Biochemist: How does a binder grip a site made largely of loops and crowded with carboxylates, with aromatic rings and a glycine among them? The target is a bacterial toxin 50 domain-containing protein.

Target sequence: MGNYTGGTAVNRQVSGDEIFYKYHGKDNRLGKTHNYVTQKQYTSEVELRNDLAILDEWGIEIDRVTTFRPPKGTWVSEGTAAKQVGDFTDEFRPGGGYQGLLDINNLPKSSWIRTDKLPEGFKQ

Starting minibinder: METKKEKFLREMREVLAKIKDPKVRAKLVSYIAKFEGQVAANPKAADRKVKVLNQAFQKFLAKNGLDQ

Predicted structure:
């Protein structure tokens, strides 16, 4: 809730044709907890981190993206990522990108489309 | 044999010893403590986090004039 602009998210059911993306690192525990996803494809790490307000000081390595198509009726809590200011670096990231929360651990296997390594040019 | 997490902790503690401004020192103390907690929870994951955490540490140093 605090990770969304305005402190609230909208709960809705997906159409079954919607694509979601999770940007993550090697050995991240996909499906171990609720994971934030997006609907936007990013071309650089800076773009992604700014849009989703992901601070460097959180230690989140990002080197791959997993694509999901959840079945019709799957619940998502969605909104825009809230701005973040780092306690350590005072770095500001504005957020404002699409942010959804899916229960990835309970998605059927067919919802997991593929995982791609991000190209070297992404990690600028 | 010094791991990435051990080297990173040593480097941060070396800088910590030189900081006189109490506000700046408190930030680094907190940052080190958070990383120590991550090491305790999952040492291999902590090693993988060092690259990104060090990028943040370098930004901290630059902002506070400590990057000499």
């Amino acid at each position: 809730m605090g990770n969304y602009t305005g402190g609230t998210a909208v709960n809705r059911q997906v159409s079954g044709d919607e694509i979601f993306y999770k940007y993550h690192g090697k050995d991240n525990r996909l499906g171990k907890t609720h994971n934030y996803v997006t609907q936007k494809q990013y071309t650089s790490e800076v773009e992604l981190r700014n849009d989703l307000a992901i601070l460097d000081e959180w230690g989140i390595e990002i080197d791959r993206v997993t694509t999901f198509r959840p079945p019709k009726g799957t619940w998502v809590s969605e909104g825009t990522a809230a701005k973040q200011v780092g306690d350590f670096t005072d770095e500001f990231r504005p957020g404002g990108g699409y942010q959804g929360l899916l229960d990835i651990n309970n998605l059927p296997k067919s919802s997991w489309i593929r995982t791609d390594k991000l190209p070297e040019g992404f990690k600028q | 044999m010094e791991t990435k997490k051990e080297k990173f902790l040593r480097e941060m503690r070396e800088v910590l010893a030189k900081i006189k401004d109490p506000k700046v020192r408190a930030k680094l103390v907190s940052y080190i403590a958070k990383f120590e907690g991550q090491v305790a929870a999952n040492p291999k994951a902590a090693d993988r986090k060092v690259k990104v955490l060090n990028q943040a540490f370098q930004k901290f140093l630059a902002k506070n004039g400590l990057d000499q």

Structural biologist: It has to compensate for the water it displaces from those polar groups. The starting design, our initial reference, presents its second and third helices to the site. All structures and binding changes here are computed, and none is measured in a laboratory.

Biochemist: What does F60→L, in the binder's third helix, do?

Structural biologist: It is predicted to be severely damaging. F60 rests against target F88, and with leucine the model finds no reliable binding arrangement. The smaller, nonaromatic side chain probably cannot replace that ring contact.

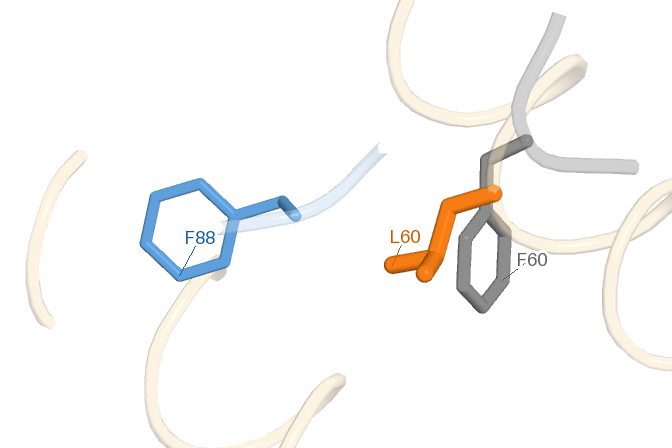
F60→L beside target F88, with the old side chain gray, the new one orange and target residues blue. Only one of the repeated predictions is pictured each time, with dashes for its possible hydrogen bonds; the discussion ignores those that don't recur across predictions.

Biochemist: And K49→L + F57→M, in the same helix?

Structural biologist: This candidate is expected to hurt greatly. Binder K49 hydrogen-bonds to the backbone of target G59, which a leucine side chain cannot do, while binder F57 only grazes target F88. The new complex is too uncertain to interpret.

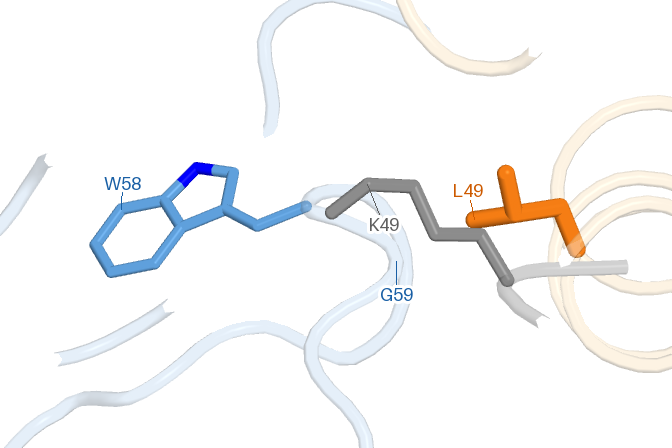
K49→L near target W58 and G59.

Biochemist: What about L28→Y + V52→R?

Structural biologist: It is predicted to bind far more weakly. L28, on the second helix, meets target F88, and V52 lies against target D56, G59 and E61. Larger side chains may crowd these spots, though there is no dependable placement to confirm it.

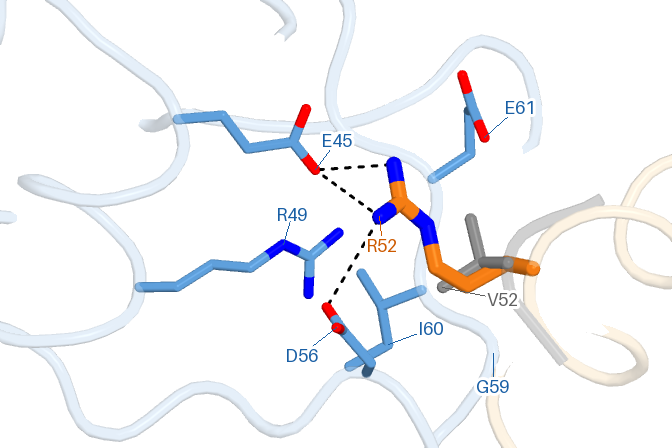
V52→R with target residues including D56, G59 and E61.

Biochemist: How does K27→S + L53→R + A56→G fare?

Structural biologist: The combination is predicted to be very damaging. In the reference, K27 pairs with target D90, L53 covers target G59, and A56 touches target D56 and E57. Serine removes a charge, arginine adds one at a packing site, and glycine tends to loosen helices. Any could explain why no convincing complex emerges.

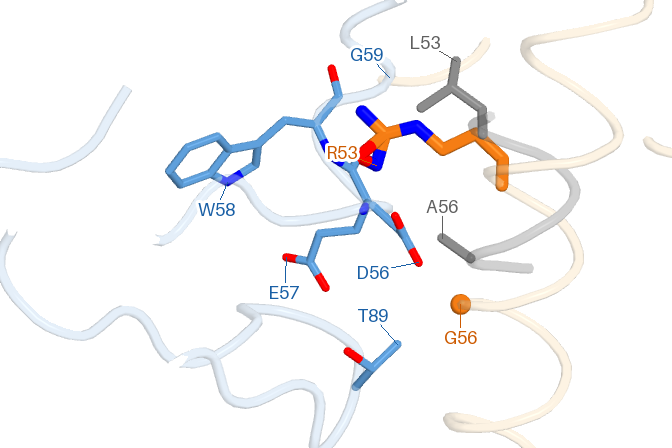
L53→R + A56→G near target D56, E57 and G59.

Biochemist: And K59→R + F60→E?

Structural biologist: That is expected to hurt badly. K59 forms salt bridges with target D56 and E91, and arginine keeps its charge, but glutamate puts an acid where a ring meets target F88. Repulsion from this acidic site is plausible, although the candidate cannot be placed reliably.

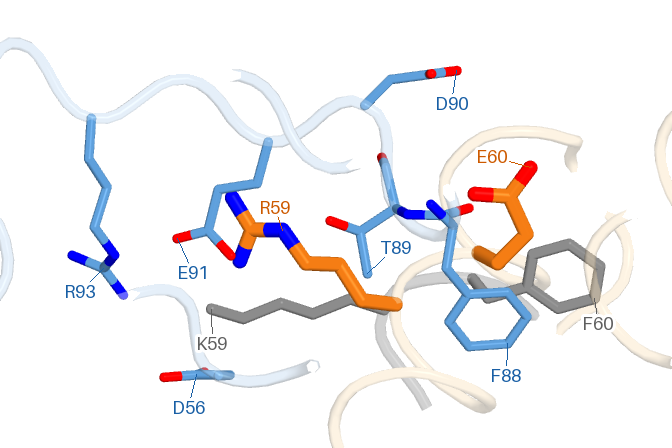
K59→R + F60→E laid onto the reference pose, near target D56, F88 and E91.

Biochemist: What happens with K34→R + L53→F + Q55→K?

Structural biologist: It is predicted to bind more tightly and becomes the reference. K34, on the second helix, has no steady partner, whereas arginine hydrogen-bonds to the backbone of target E57 and leans on W58. F53 keeps the contact with target G59, where the lack of a side chain may suit a flat ring. K55 turns a glancing contact with target D56 into a salt bridge. Binder Q38 also gains a hydrogen bond to the target's W58 backbone, and binder R48 pairs with target E61. No single mutation can take the credit.

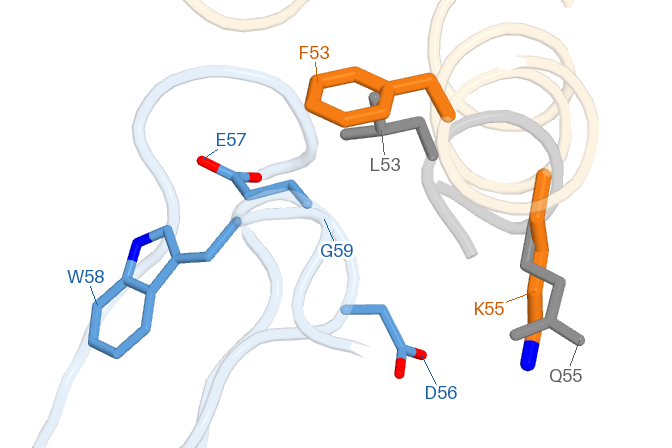
L53→F + Q55→K beside target D56, E57, W58 and G59.

Biochemist: What about V52→I + K63→L?

Structural biologist: The pair is expected to help, and both carry forward. Isoleucine keeps valine's contacts with target G59 and E61. Late in the third helix, L63 gives up lysine's salt bridge to target D90 but lies against both T89 and D90. Added nonpolar contact at either position may outweigh the lost charge pair.

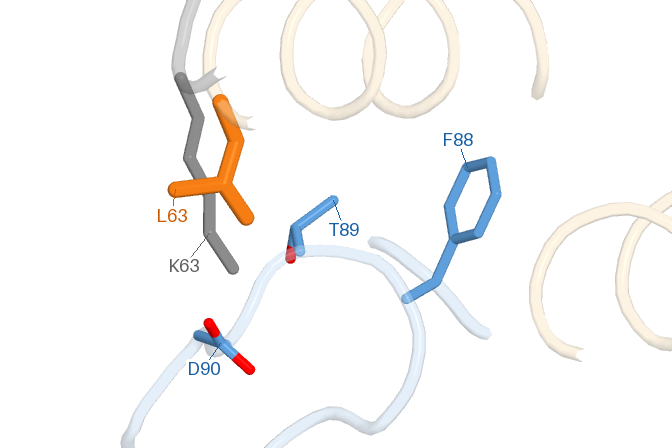
K63→L beside target F88, T89 and D90.

Biochemist: And K49→L alone?

Structural biologist: It is predicted to be damaging. Leucine only brushes target G59, losing lysine's hydrogen bond to its backbone, and binder R34 slips off target W58. This suggests that the hydrogen bond matters.

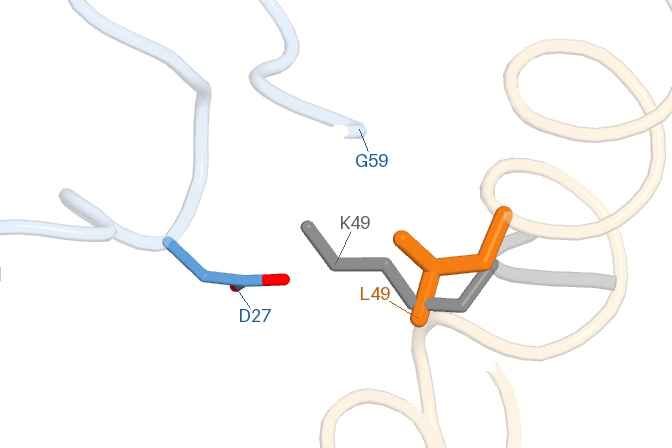
K49→L with target D27 and G59.

Biochemist: How about I52→V + F53→P?

Structural biologist: This candidate is predicted to bind much more weakly. Both reference residues cover target G59, and the replacements yield no trustworthy complex. Valine is accommodated in earlier references, so I suspect proline, which removes the aromatic ring and may distort the helix.

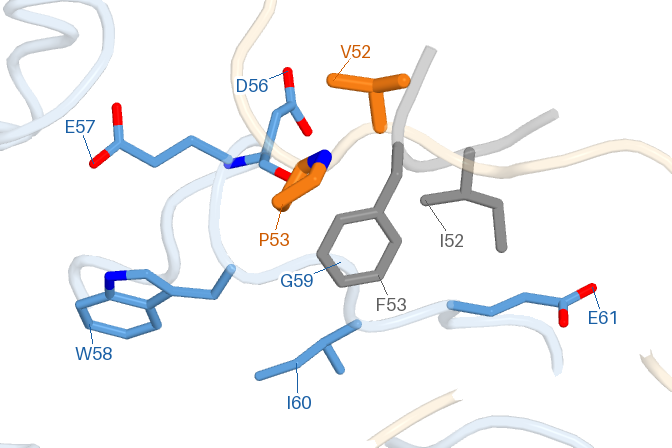
I52→V + F53→P laid onto the reference pose, near target G59 and E61.

Biochemist: What does A56→T + F60→L do?

Structural biologist: It is expected to hurt. Threonine keeps alanine's contact with target E57 but loses F88, and L60 merely skims target F88 and T89. Binder L28 also leaves F88, although binder S30 now reaches it. Looser packing around that ring is the likely cost.

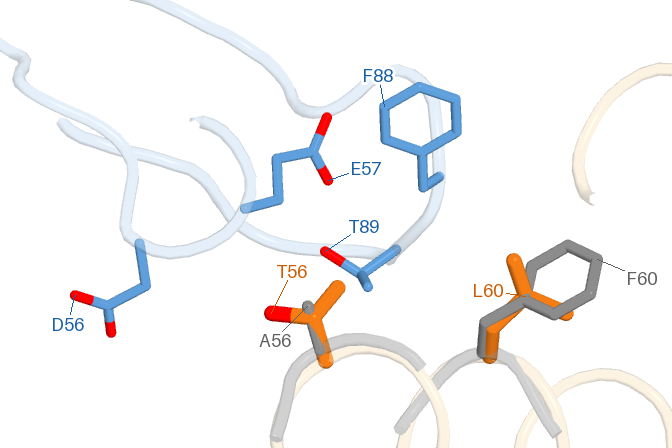
A56→T + F60→L near target E57, F88 and T89.

Biochemist: And K49→L + A56→L?

Structural biologist: Together they are predicted to be highly damaging. The hydrogen bond to target G59 disappears again, while L56 keeps target F88 but trades E57 for D56 and T89. K49→L alone costs less, so the bulkier residue at 56 appears to add harm.

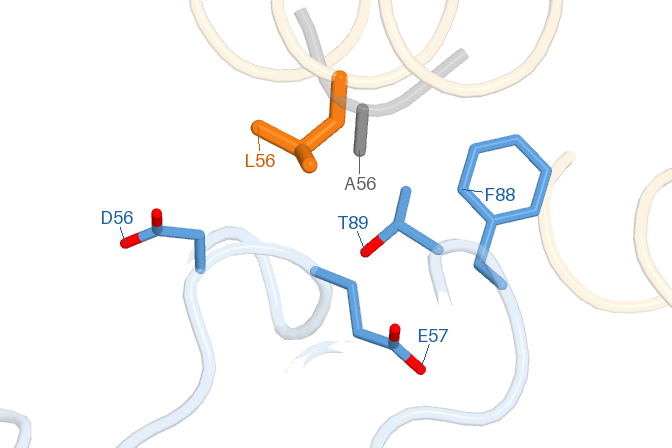
A56→L among target D56, E57, F88 and T89.

Biochemist: What about Y31→F + R34→W + A45→R?

Structural biologist: It is predicted to bind more weakly. F31, like tyrosine, touches target F88. W34 hydrogen-bonds to the target backbone at W58 instead of E57, and binder Q38 loses its own bond there. Where alanine hardly reaches the target, R45 pairs with target E61 and D63, but it sits near the positive target K26, and binder R48 loses its bridge to target D27. The new salt bridges apparently do not cover the losses.

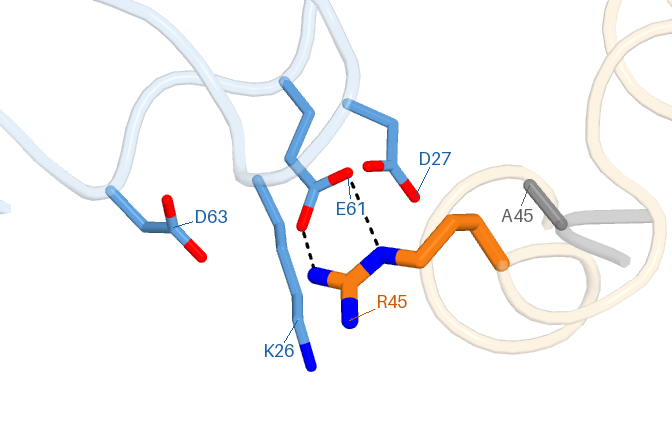
A45→R with target K26, D27, E61 and D63.

Biochemist: And Y31→R + N42→Y + F57→H?

Structural biologist: These are expected to hurt severely. R31 stays on target F88 and bonds to the E57 backbone, while binder R34 and Q38 lose their bonds to the target backbone. In the binder's loop, Y42 touches target D27 without asparagine's hydrogen bond. H57, like phenylalanine, scarcely meets target F88. The disrupted hydrogen bonding may be responsible.

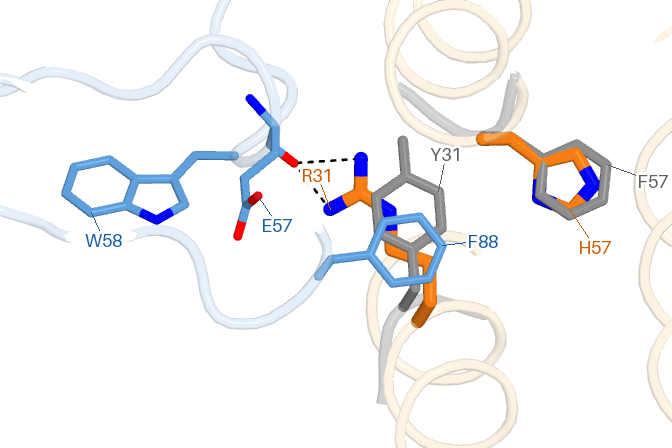
Y31→R + F57→H near target E57, W58 and F88.

Biochemist: How does L63→F fare?

Structural biologist: It is predicted to be damaging. The ring keeps the contact with target D90 but loses T89, although binder Y31 regains target E57. Leucine's branched shape seems to fit this loop better.

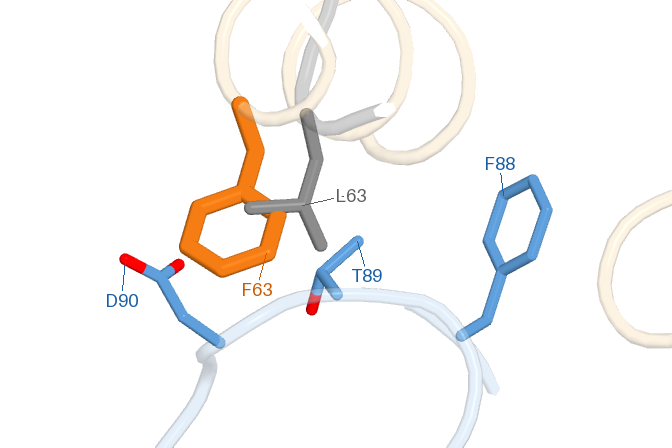
L63→F beside target F88, T89 and D90.

Biochemist: What about A56→P?

Structural biologist: It is predicted to be advantageous, making this the reference. Proline keeps alanine's contacts with target E57 and F88 and adds D56. Binder Y31 settles against target E57, and binder K55 and K59 gain salt bridges to target D56 and D90, respectively. Proline usually strains a helix, but here its compact ring may fill the space well.

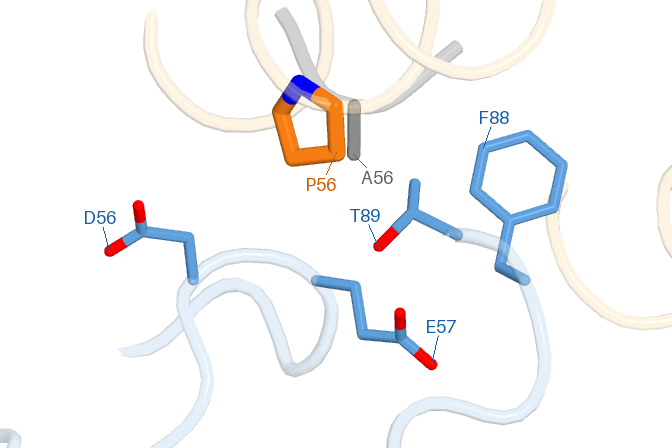
A56→P among target D56, E57, F88 and T89.

Biochemist: And P56→Y?

Structural biologist: That mutation is expected to hurt. Tyrosine still touches target D56 and E57 but exchanges F88 for T89. Binder Y31 loses its packing on target E57, R34 its backbone hydrogen bond, and K55 its salt bridge, as though the large ring displaces its neighbours.

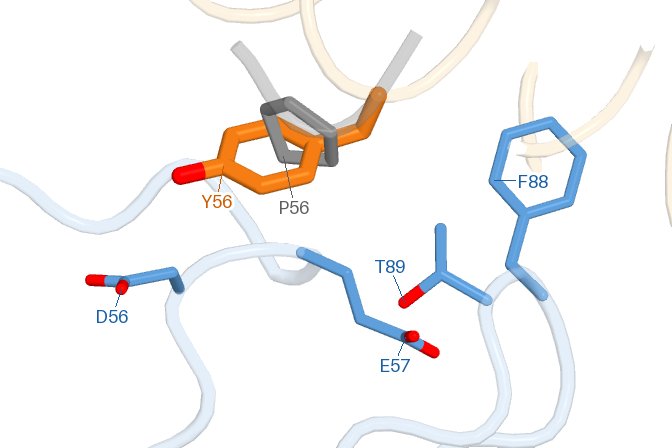
P56→Y among target D56, E57, F88 and T89.

Biochemist: What does I52→Q + L63→R do?

Structural biologist: The candidate is predicted to bind more weakly. Q52 hydrogen-bonds to target E61 but leaves G59. R63 bonds to the target's T89 backbone and pairs with D90, while binder K59 loses both partners. The new polar contacts may largely displace existing ones.

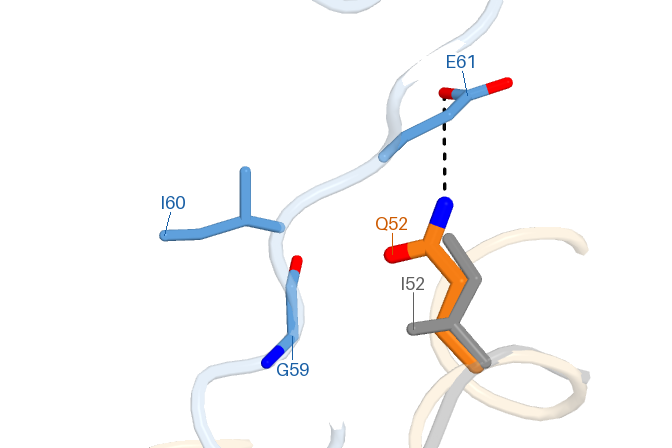
I52→Q beside target G59, I60 and E61.

Biochemist: Which design comes out best overall?

Structural biologist: The one carrying K34→R + V52→I + L53→F + Q55→K + A56→P + K63→L. It is predicted to bind far more tightly than the start, with a confidently modelled interface.

Its sequence: METKKEKFLREMREVLAKIKDPKVRAKLVSYIARFEGQVAANPKAADRKVKIFNKPFQKFLALNGLDQ

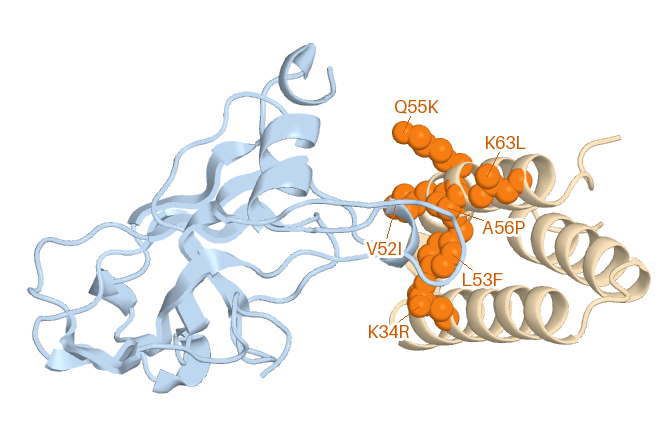
The whole complex, with the target pale blue, the binder pale orange and side chains that differ from the start as orange spheres.

Biochemist: So what does this target want from a binder?

Structural biologist: The predictions favor surrounding target F88 with binder L28, Y31, an aromatic F60 and a compact proline at 56. They also favor nonpolar I52 and F53 over target G59, and leucine at 63 against target T89 and D90. Binder R34, Q38 and K49 donate hydrogen bonds to the target backbone from E57 to G59, and binder N42 bonds to target D27. Positive side chains at binder 48, 55 and 59 meet the surrounding acids. Several of these preferences rest only on modelled contacts or combined mutations.

The predictions argue against bulk at binder 56, loss of the ring at 60, phenylalanine at 63, and new charge pairs that come at the expense of existing packing or backbone hydrogen bonds.